# Designing a minibinder for a mycobacterial carrier protein

Our target is a carrier domain-containing protein from Mycobacteriaceae.

Target sequence: MTGTVVIPEDTEIIGVLRDALSKLLPPEDLAQVDLAAVEAGTALLSLPIDSVVLMALMNELEDQFAVFIPEEEAFAFTVVGDIGAFIRQRLRDKAKRRQQA

Starting binder: SNLPPGSPVALTERAVRTQMVKELTALKKNAKKLSEADIEREVKKVMKEGAAVYRANGVKVDETFVKFGEMANADIVKASQ

Modelled complex:
Amino acid sequence: MTGTVVIPEDTEIIGVLRDALSKLLPPEDLAQVDLAAVEAGTALLSLPIDSVVLMALMNELEDQFAVFIPEEEAFAFTVVGDIGAFIRQRLRDKAKRRQQA
Amino acid sequence: SNLPPGSPVALTERAVRTQMVKELTALKKNAKKLSEADIEREVKKVMKEGAAVYRANGVKVDETFVKFGEMANADIVKASQ
């Protein structure tokens, strides 16, 4: 039956994050960061992500994974893995609601 | 906000944030052509318009919204330098 919620692996979420940043970051910031090295343990403060880029990144992730990431949550993340964990948990909750319906 | 995805309030927050981010990104991209006073005026305008849409649709304009506006202003000023 169609409608099963797919829970993406962290590697897929991180891949979408890298792709989004490659488009969102200005050339001078791209020259100073190794996006291929980004992983779950990467500190967000180690990346050239200001508040505007952060919110643009959240918009991209929301569109890709069909979740909503409140601003309060976005500002609370400290490592890249926090973003993936939040998205995966939102999708698990969505799957649970569909099972109980 | 903690509202489920797809609710009317969550849709409003997404739409407003998408528009605000689009406008703030454009300001940041052109920041070197703007004075600090121009940046402050334009960021304030973006945030006031977003807040007005939030209030018209029952969305709370909270501390995080205000904090985002302040951080965006500082970040765009930094980009202008």

Every structure and effect on binding described here comes from computation, not experiment.

## Step 1

We change the binder's Ser1 to Met, Arg17 to Asn and Lys28 to Val, which probably leaves it binding far less tightly. No reliable pose emerges, so let's look at what we remove. Arg17, on helix 1, forms a salt bridge with target Glu62, hydrogen-bonds to Asn59 and the Ile69 backbone, and rests against Met55 and Glu71. Asparagine is short and neutral, and valine cannot replace Lys28's bridge to target Asp50. Either loss could matter.

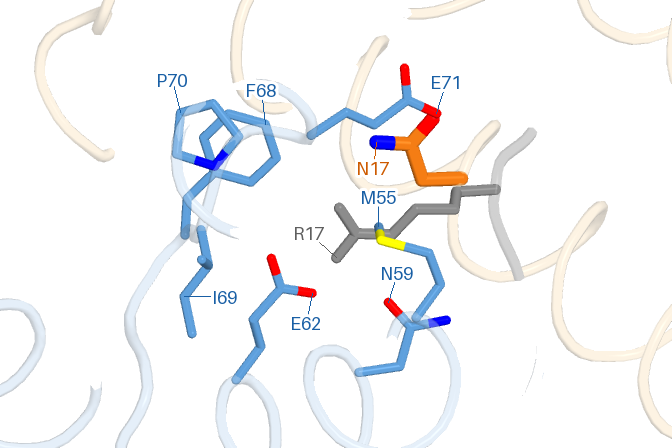
Arg17 to Asn near target Asn59, Glu62 and Ile69, with the old side chain gray, the new one orange and target residues blue. These views use one predicted model apiece and draw its polar contacts as dashes; the description keeps to bonds found in a majority of the models.

## Step 2

Carrying Lys28 to Asn and Ala72 to Thr, the complex appears much less stable than the running best, still our starting design. The pose is uncertain. Again we remove the charge facing target Asp50, and a branched threonine on helix 3 may disturb Ala72's backbone hydrogen bond to target Ser51.

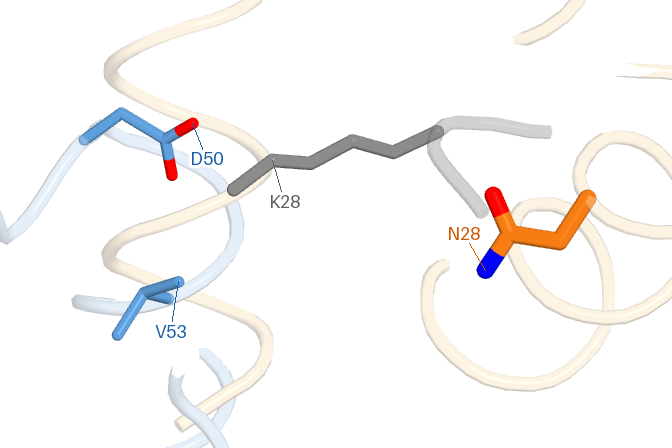
Lys28 to Asn, overlaid on the earlier pose, beside target Asp50 and Val53.

## Step 3

Next come Arg17 to Lys, Leu24 to Ala and Phe68 to Ala, together predicted to weaken binding. Lysine keeps the links to target Glu62 and the Ile69 backbone but loses Asn59 and Met55. Ala24 still touches target Val52, while Ala68 keeps target Phe75 and gives up Ser51 and Met55. The preserved charge may explain why a pose survives.

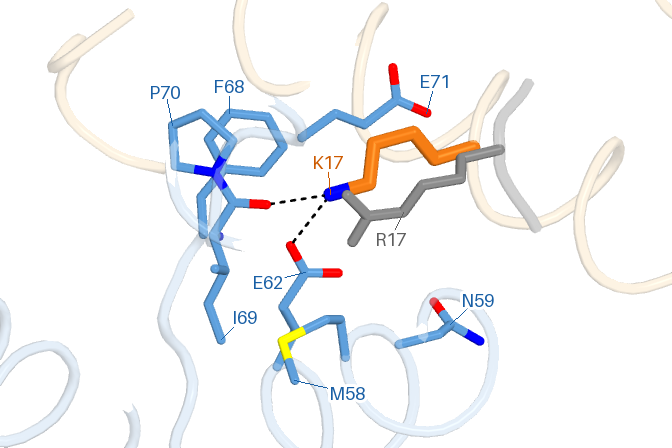
Arg17 to Lys among target Asn59, Glu62, Ile69 and Glu71.

## Step 4

With Arg14 to Gln, Thr25 to Val and Asp75 to Phe, we get a large predicted affinity loss. The model cannot place this binder with confidence. Thr25 only grazes the target, so the likelier causes are losing Arg14's salt bridge to target Asp63 and Asp75's hydrogen bonds to target Ser51.

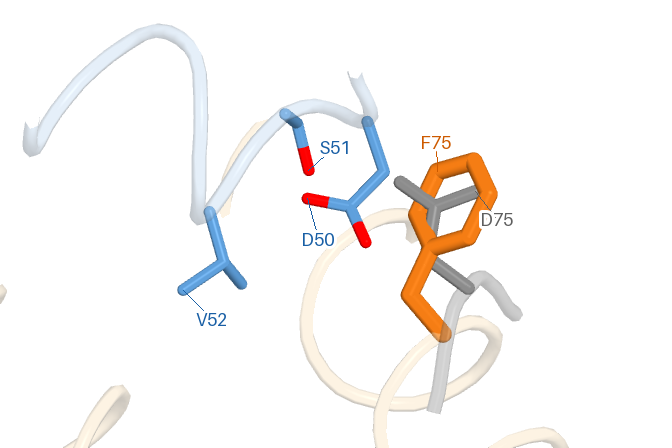
Asp75 to Phe beside target Asp50, Ser51 and Val52.

## Step 5

Asp38 to Glu and Tyr54 to Leu probably leave the binder holding the target more tightly. Both sit on helix 2. Tyr54 just brushes target Glu71, and neither new residue makes a lasting contact, so the contacts don't explain the gain. This becomes the running best.

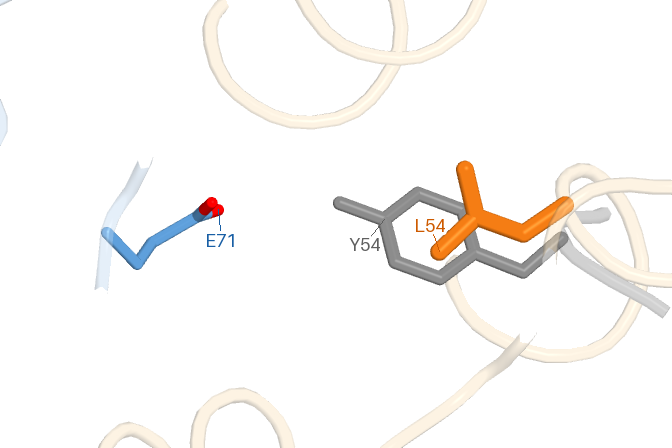
Tyr54 to Leu near target Glu71.

## Step 6

With Glu13 to Met, Lys28 to Glu and Asp75 to Phe, the modelled complex looks far less stable. Met13 still lies against the target's Phe68. But Glu28 puts a negative charge beside target Asp50, and the new phenylalanine cannot hydrogen-bond to target Ser51. New contacts from the binder's N-terminus apparently fail to compensate.

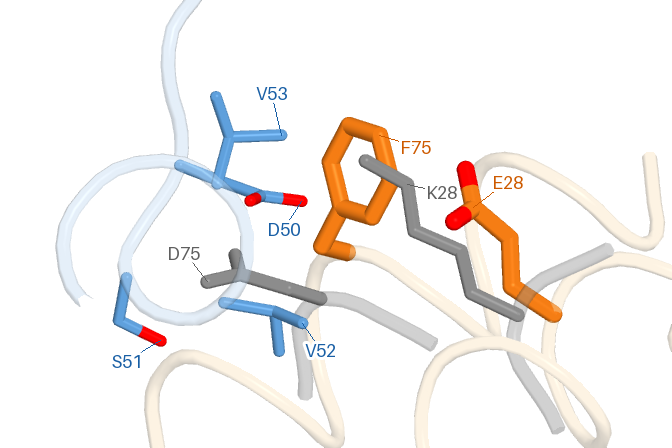
Asp75 to Phe and Lys28 to Glu around target Asp50 and Ser51.

## Step 7

Our calculations predict that Arg17 to Thr, Phe68 to Tyr and Met71 to Glu greatly weaken binding. We get no dependable pose. Threonine is too short for Arg17's polar network, and glutamate brings a charge to where Met71 packs against target Ser51 and Phe75. We can't separate out the tyrosine's effect.

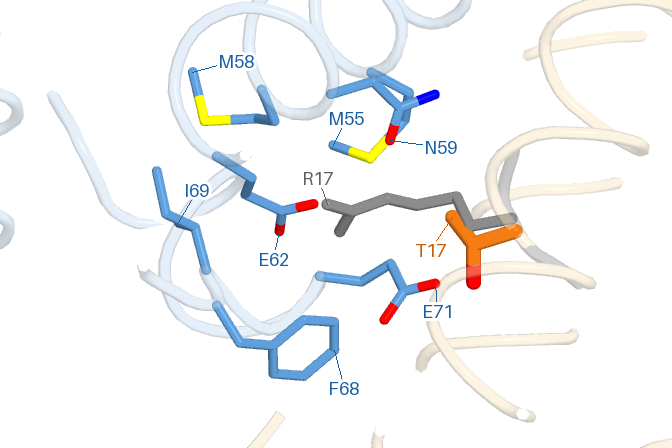
Arg17 to Thr, overlaid on the earlier pose, near target Asn59, Glu62 and Ile69.

## Step 8

Pro4 to Glu, Val21 to Ile and Ile76 to Ala give a predicted affinity gain. In the N-terminal loop, Glu4 turns a packing contact with target Arg97 into a salt bridge. The larger Ile21 reaches target Val52 as well as Met55 and Ala56, while Ala76 lets go of Val52. The binder's Arg14 also picks up a hydrogen bond to target Asn59. Any of these could contribute, and we carry all three substitutions forward.

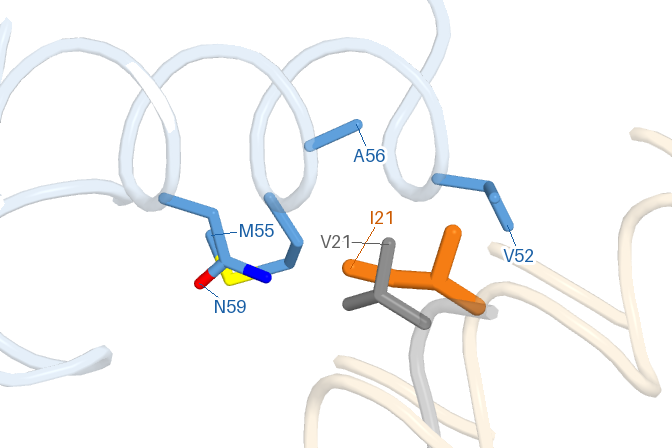
Val21 to Ile against target Val52, Met55 and Ala56.

## Step 9

Leu3 to Ala and Arg14 to Lys probably leave the binder much more loosely bound. Yet position 3 hardly touches the target either way, and lysine keeps the bridges to target Glu62 and Asp63, with its hydrogen bond now going to the Asn59 backbone. Arginine's broader head may fit better, but the contacts don't account for so large a drop.

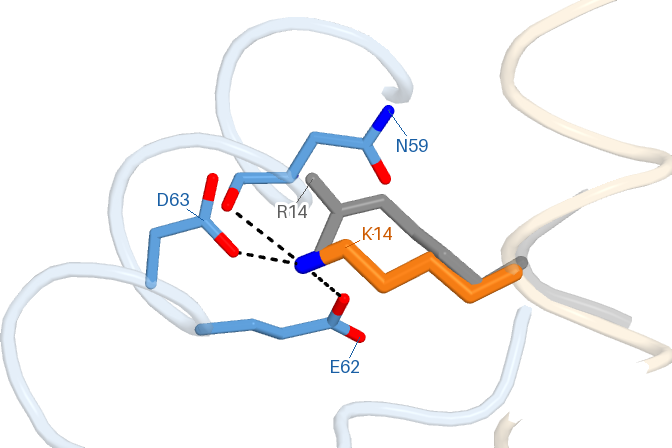
Arg14 to Lys beside target Asn59, Glu62 and Asp63.

## Step 10

Carrying Ala10 to Arg, Arg17 to Tyr and Thr18 to Asn, the complex is expected to be far less stable. No convincing pose remains. Tyrosine cannot form a salt bridge with target Glu62, arginine may crowd Ala10's spot against the target's Phe68, and Thr18's hydrogen bond to target Asn59 is at risk.

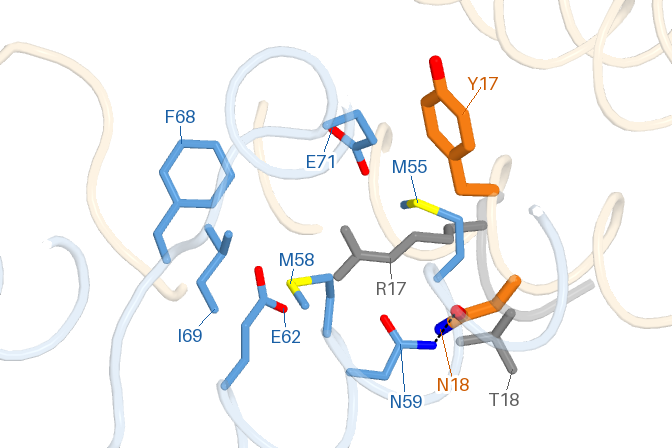
Arg17 to Tyr and Thr18 to Asn near target Met55, Asn59 and Glu62.

## Step 11

Thr64 to Glu and Phe68 to Glu are predicted to weaken binding sharply. The pose is again unreliable. On helix 3, Thr64 lies against target Glu71, Glu72 and Phe75, and Phe68 covers target Ser51, Val52, Met55 and Phe75. Two added acids plausibly clash with this partly acidic, partly greasy surface.

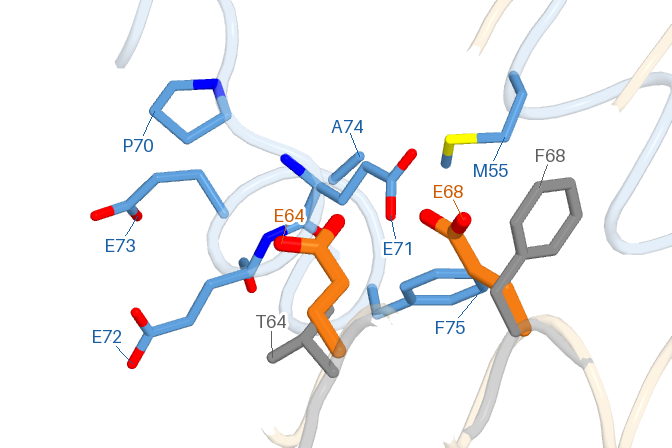
Phe68 to Glu and Thr64 to Glu, overlaid on the earlier pose, near target Met55, Glu71, Glu72 and Phe75.

## Step 12

For Ile21 to Val, Thr64 to Asp and Phe68 to Lys, predicted affinity is about level. Val21 loses target Val52, and positions 64 and 68 lose steady contact altogether. Helix 1 may compensate: Arg17 gains a bridge to target Glu71, Met20 meets target Met55, and Lys28 reaches Val52. So the binder's Phe68 appears replaceable in some settings. We keep the running best from step 8.

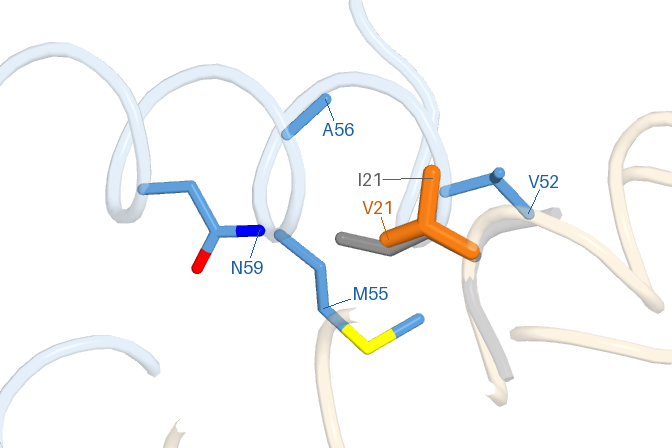
Ile21 to Val beside target Val52, Met55 and Ala56.

## Step 13

Glu13 to Tyr, Arg17 to Ala and Lys28 to Gln likely leave the binder gripping far less tightly. It finds no trustworthy pose. The bridges to target Glu62 and Asp50 are removed together, which could explain the result whatever tyrosine does.

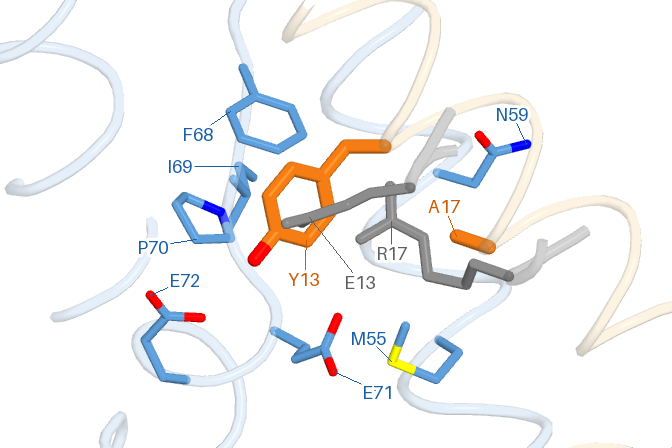
Arg17 to Ala and Glu13 to Tyr near target Asn59, Phe68 and Glu71.

## Step 14

With Ala10 to Ile, Arg14 to Ile and Arg17 to Glu, the complex appears much less stable, and its geometry is uncertain. Besides adding bulk by the target's Phe68, we strip out both arginines facing target Glu62 and Asp63 and offer an acid instead. Repulsion is a reasonable suspect.

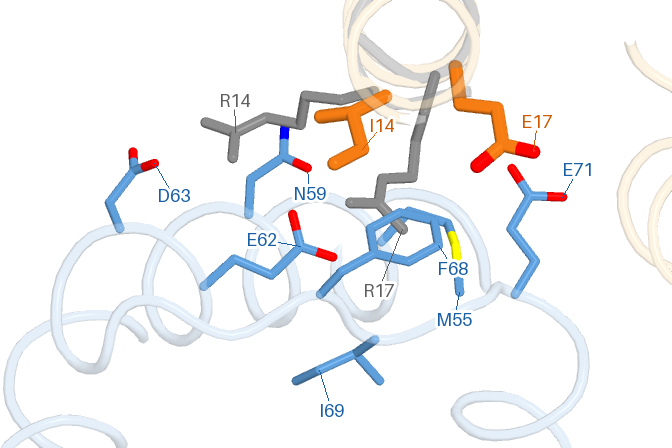
Arg17 to Glu and Arg14 to Ile, overlaid on the earlier pose, near target Asn59, Glu62 and Asp63.

## Step 15

The calculations predict much weaker binding for Glu13 to Lys, Arg14 to Tyr and Phe68 to Asp. No pose is well supported. Tyrosine forfeits Arg14's salt bridges, and aspartate suits target Met55 and Phe75 poorly. Those changes could mask any effect of Lys13.

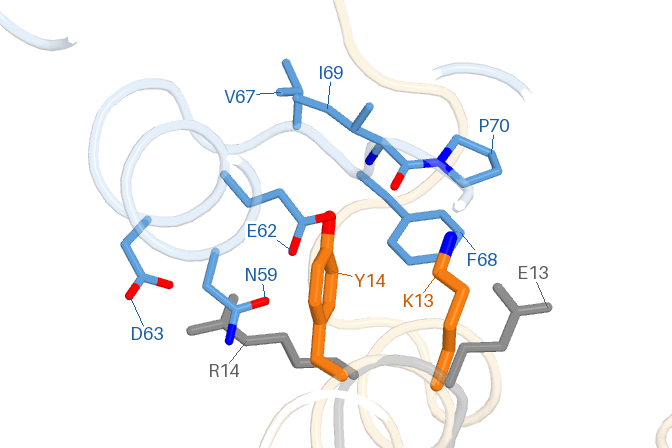
Arg14 to Tyr and Glu13 to Lys near target Glu62, Asp63 and Phe68.

## Step 16

Thr18 to Ile and Asp75 to Asn bring a steep loss of predicted affinity. The hydrogen bonds to target Asn59 and Ser51 disappear, the pose shifts, and the binder's Thr64 loses its contacts. Notice that Asp75 sits near a like charge, target Asp50. Its hydrogen bonds may be worth that cost, although Ile18 could also be responsible.

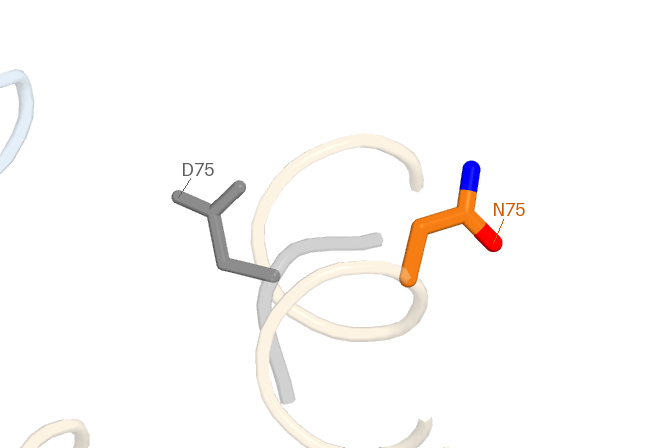
Asp75 to Asn, with the old binder overlaid on the new pose and no target residue near enough to draw.

## Step 17

Glu13 to Arg, Ala74 to Val and Lys78 to Leu probably tighten binding. Arg13 keeps the packing against the target's Phe68 and adds salt bridges to target Glu71 and Glu72, while Arg17 also bridges to Glu71. Positions 74 and 78 make no steady contact, so the charge reversal is the likeliest cause, though it isn't tested alone. We keep all three.

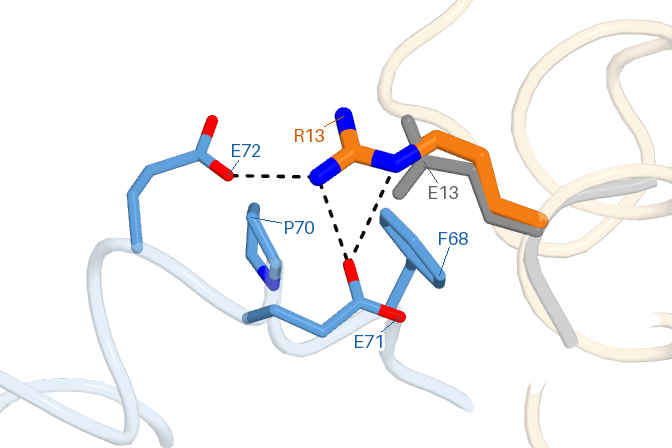
Glu13 to Arg beside target Phe68, Glu71 and Glu72.

## What the target wants

The best design combines steps 5, 8 and 17. It is predicted to bind far better than the start, with a confidently modelled interface.

Final binder: SNLEPGSPVALTRRAVRTQMIKELTALKKNAKKLSEAEIEREVKKVMKEGAAVLRANGVKVDETFVKFGEMANVDAVLASQ

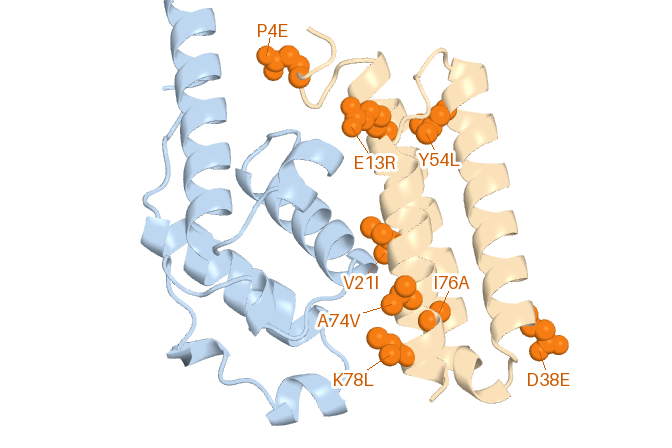
The final complex, with the target pale blue, the binder pale orange and side chains that differ from the start as orange spheres.

The predictions favor long, positive side chains along helix 1: arginines at 13, 14 and 17 for target Glu62, Asp63, Glu71 and Glu72, and Lys28 for target Asp50. Lysine is not a demonstrated substitute for those arginines. Glu4 supplies the opposite charge for target Arg97.

The favored design also keeps hydrogen-bonding partners, Thr18 for target Asn59 and Asp75 for target Ser51. Its nonpolar Ile21, Leu24, Phe68 and Met71 cover target Val52, Met55 and Phe75, with some latitude at 21 and 68.

Because substitutions come in groups, individual roles remain inferences. Still, the predictions argue against removing the positive charge at 14, 17 or 28, replacing Asp75, or placing acids at 68 or 71.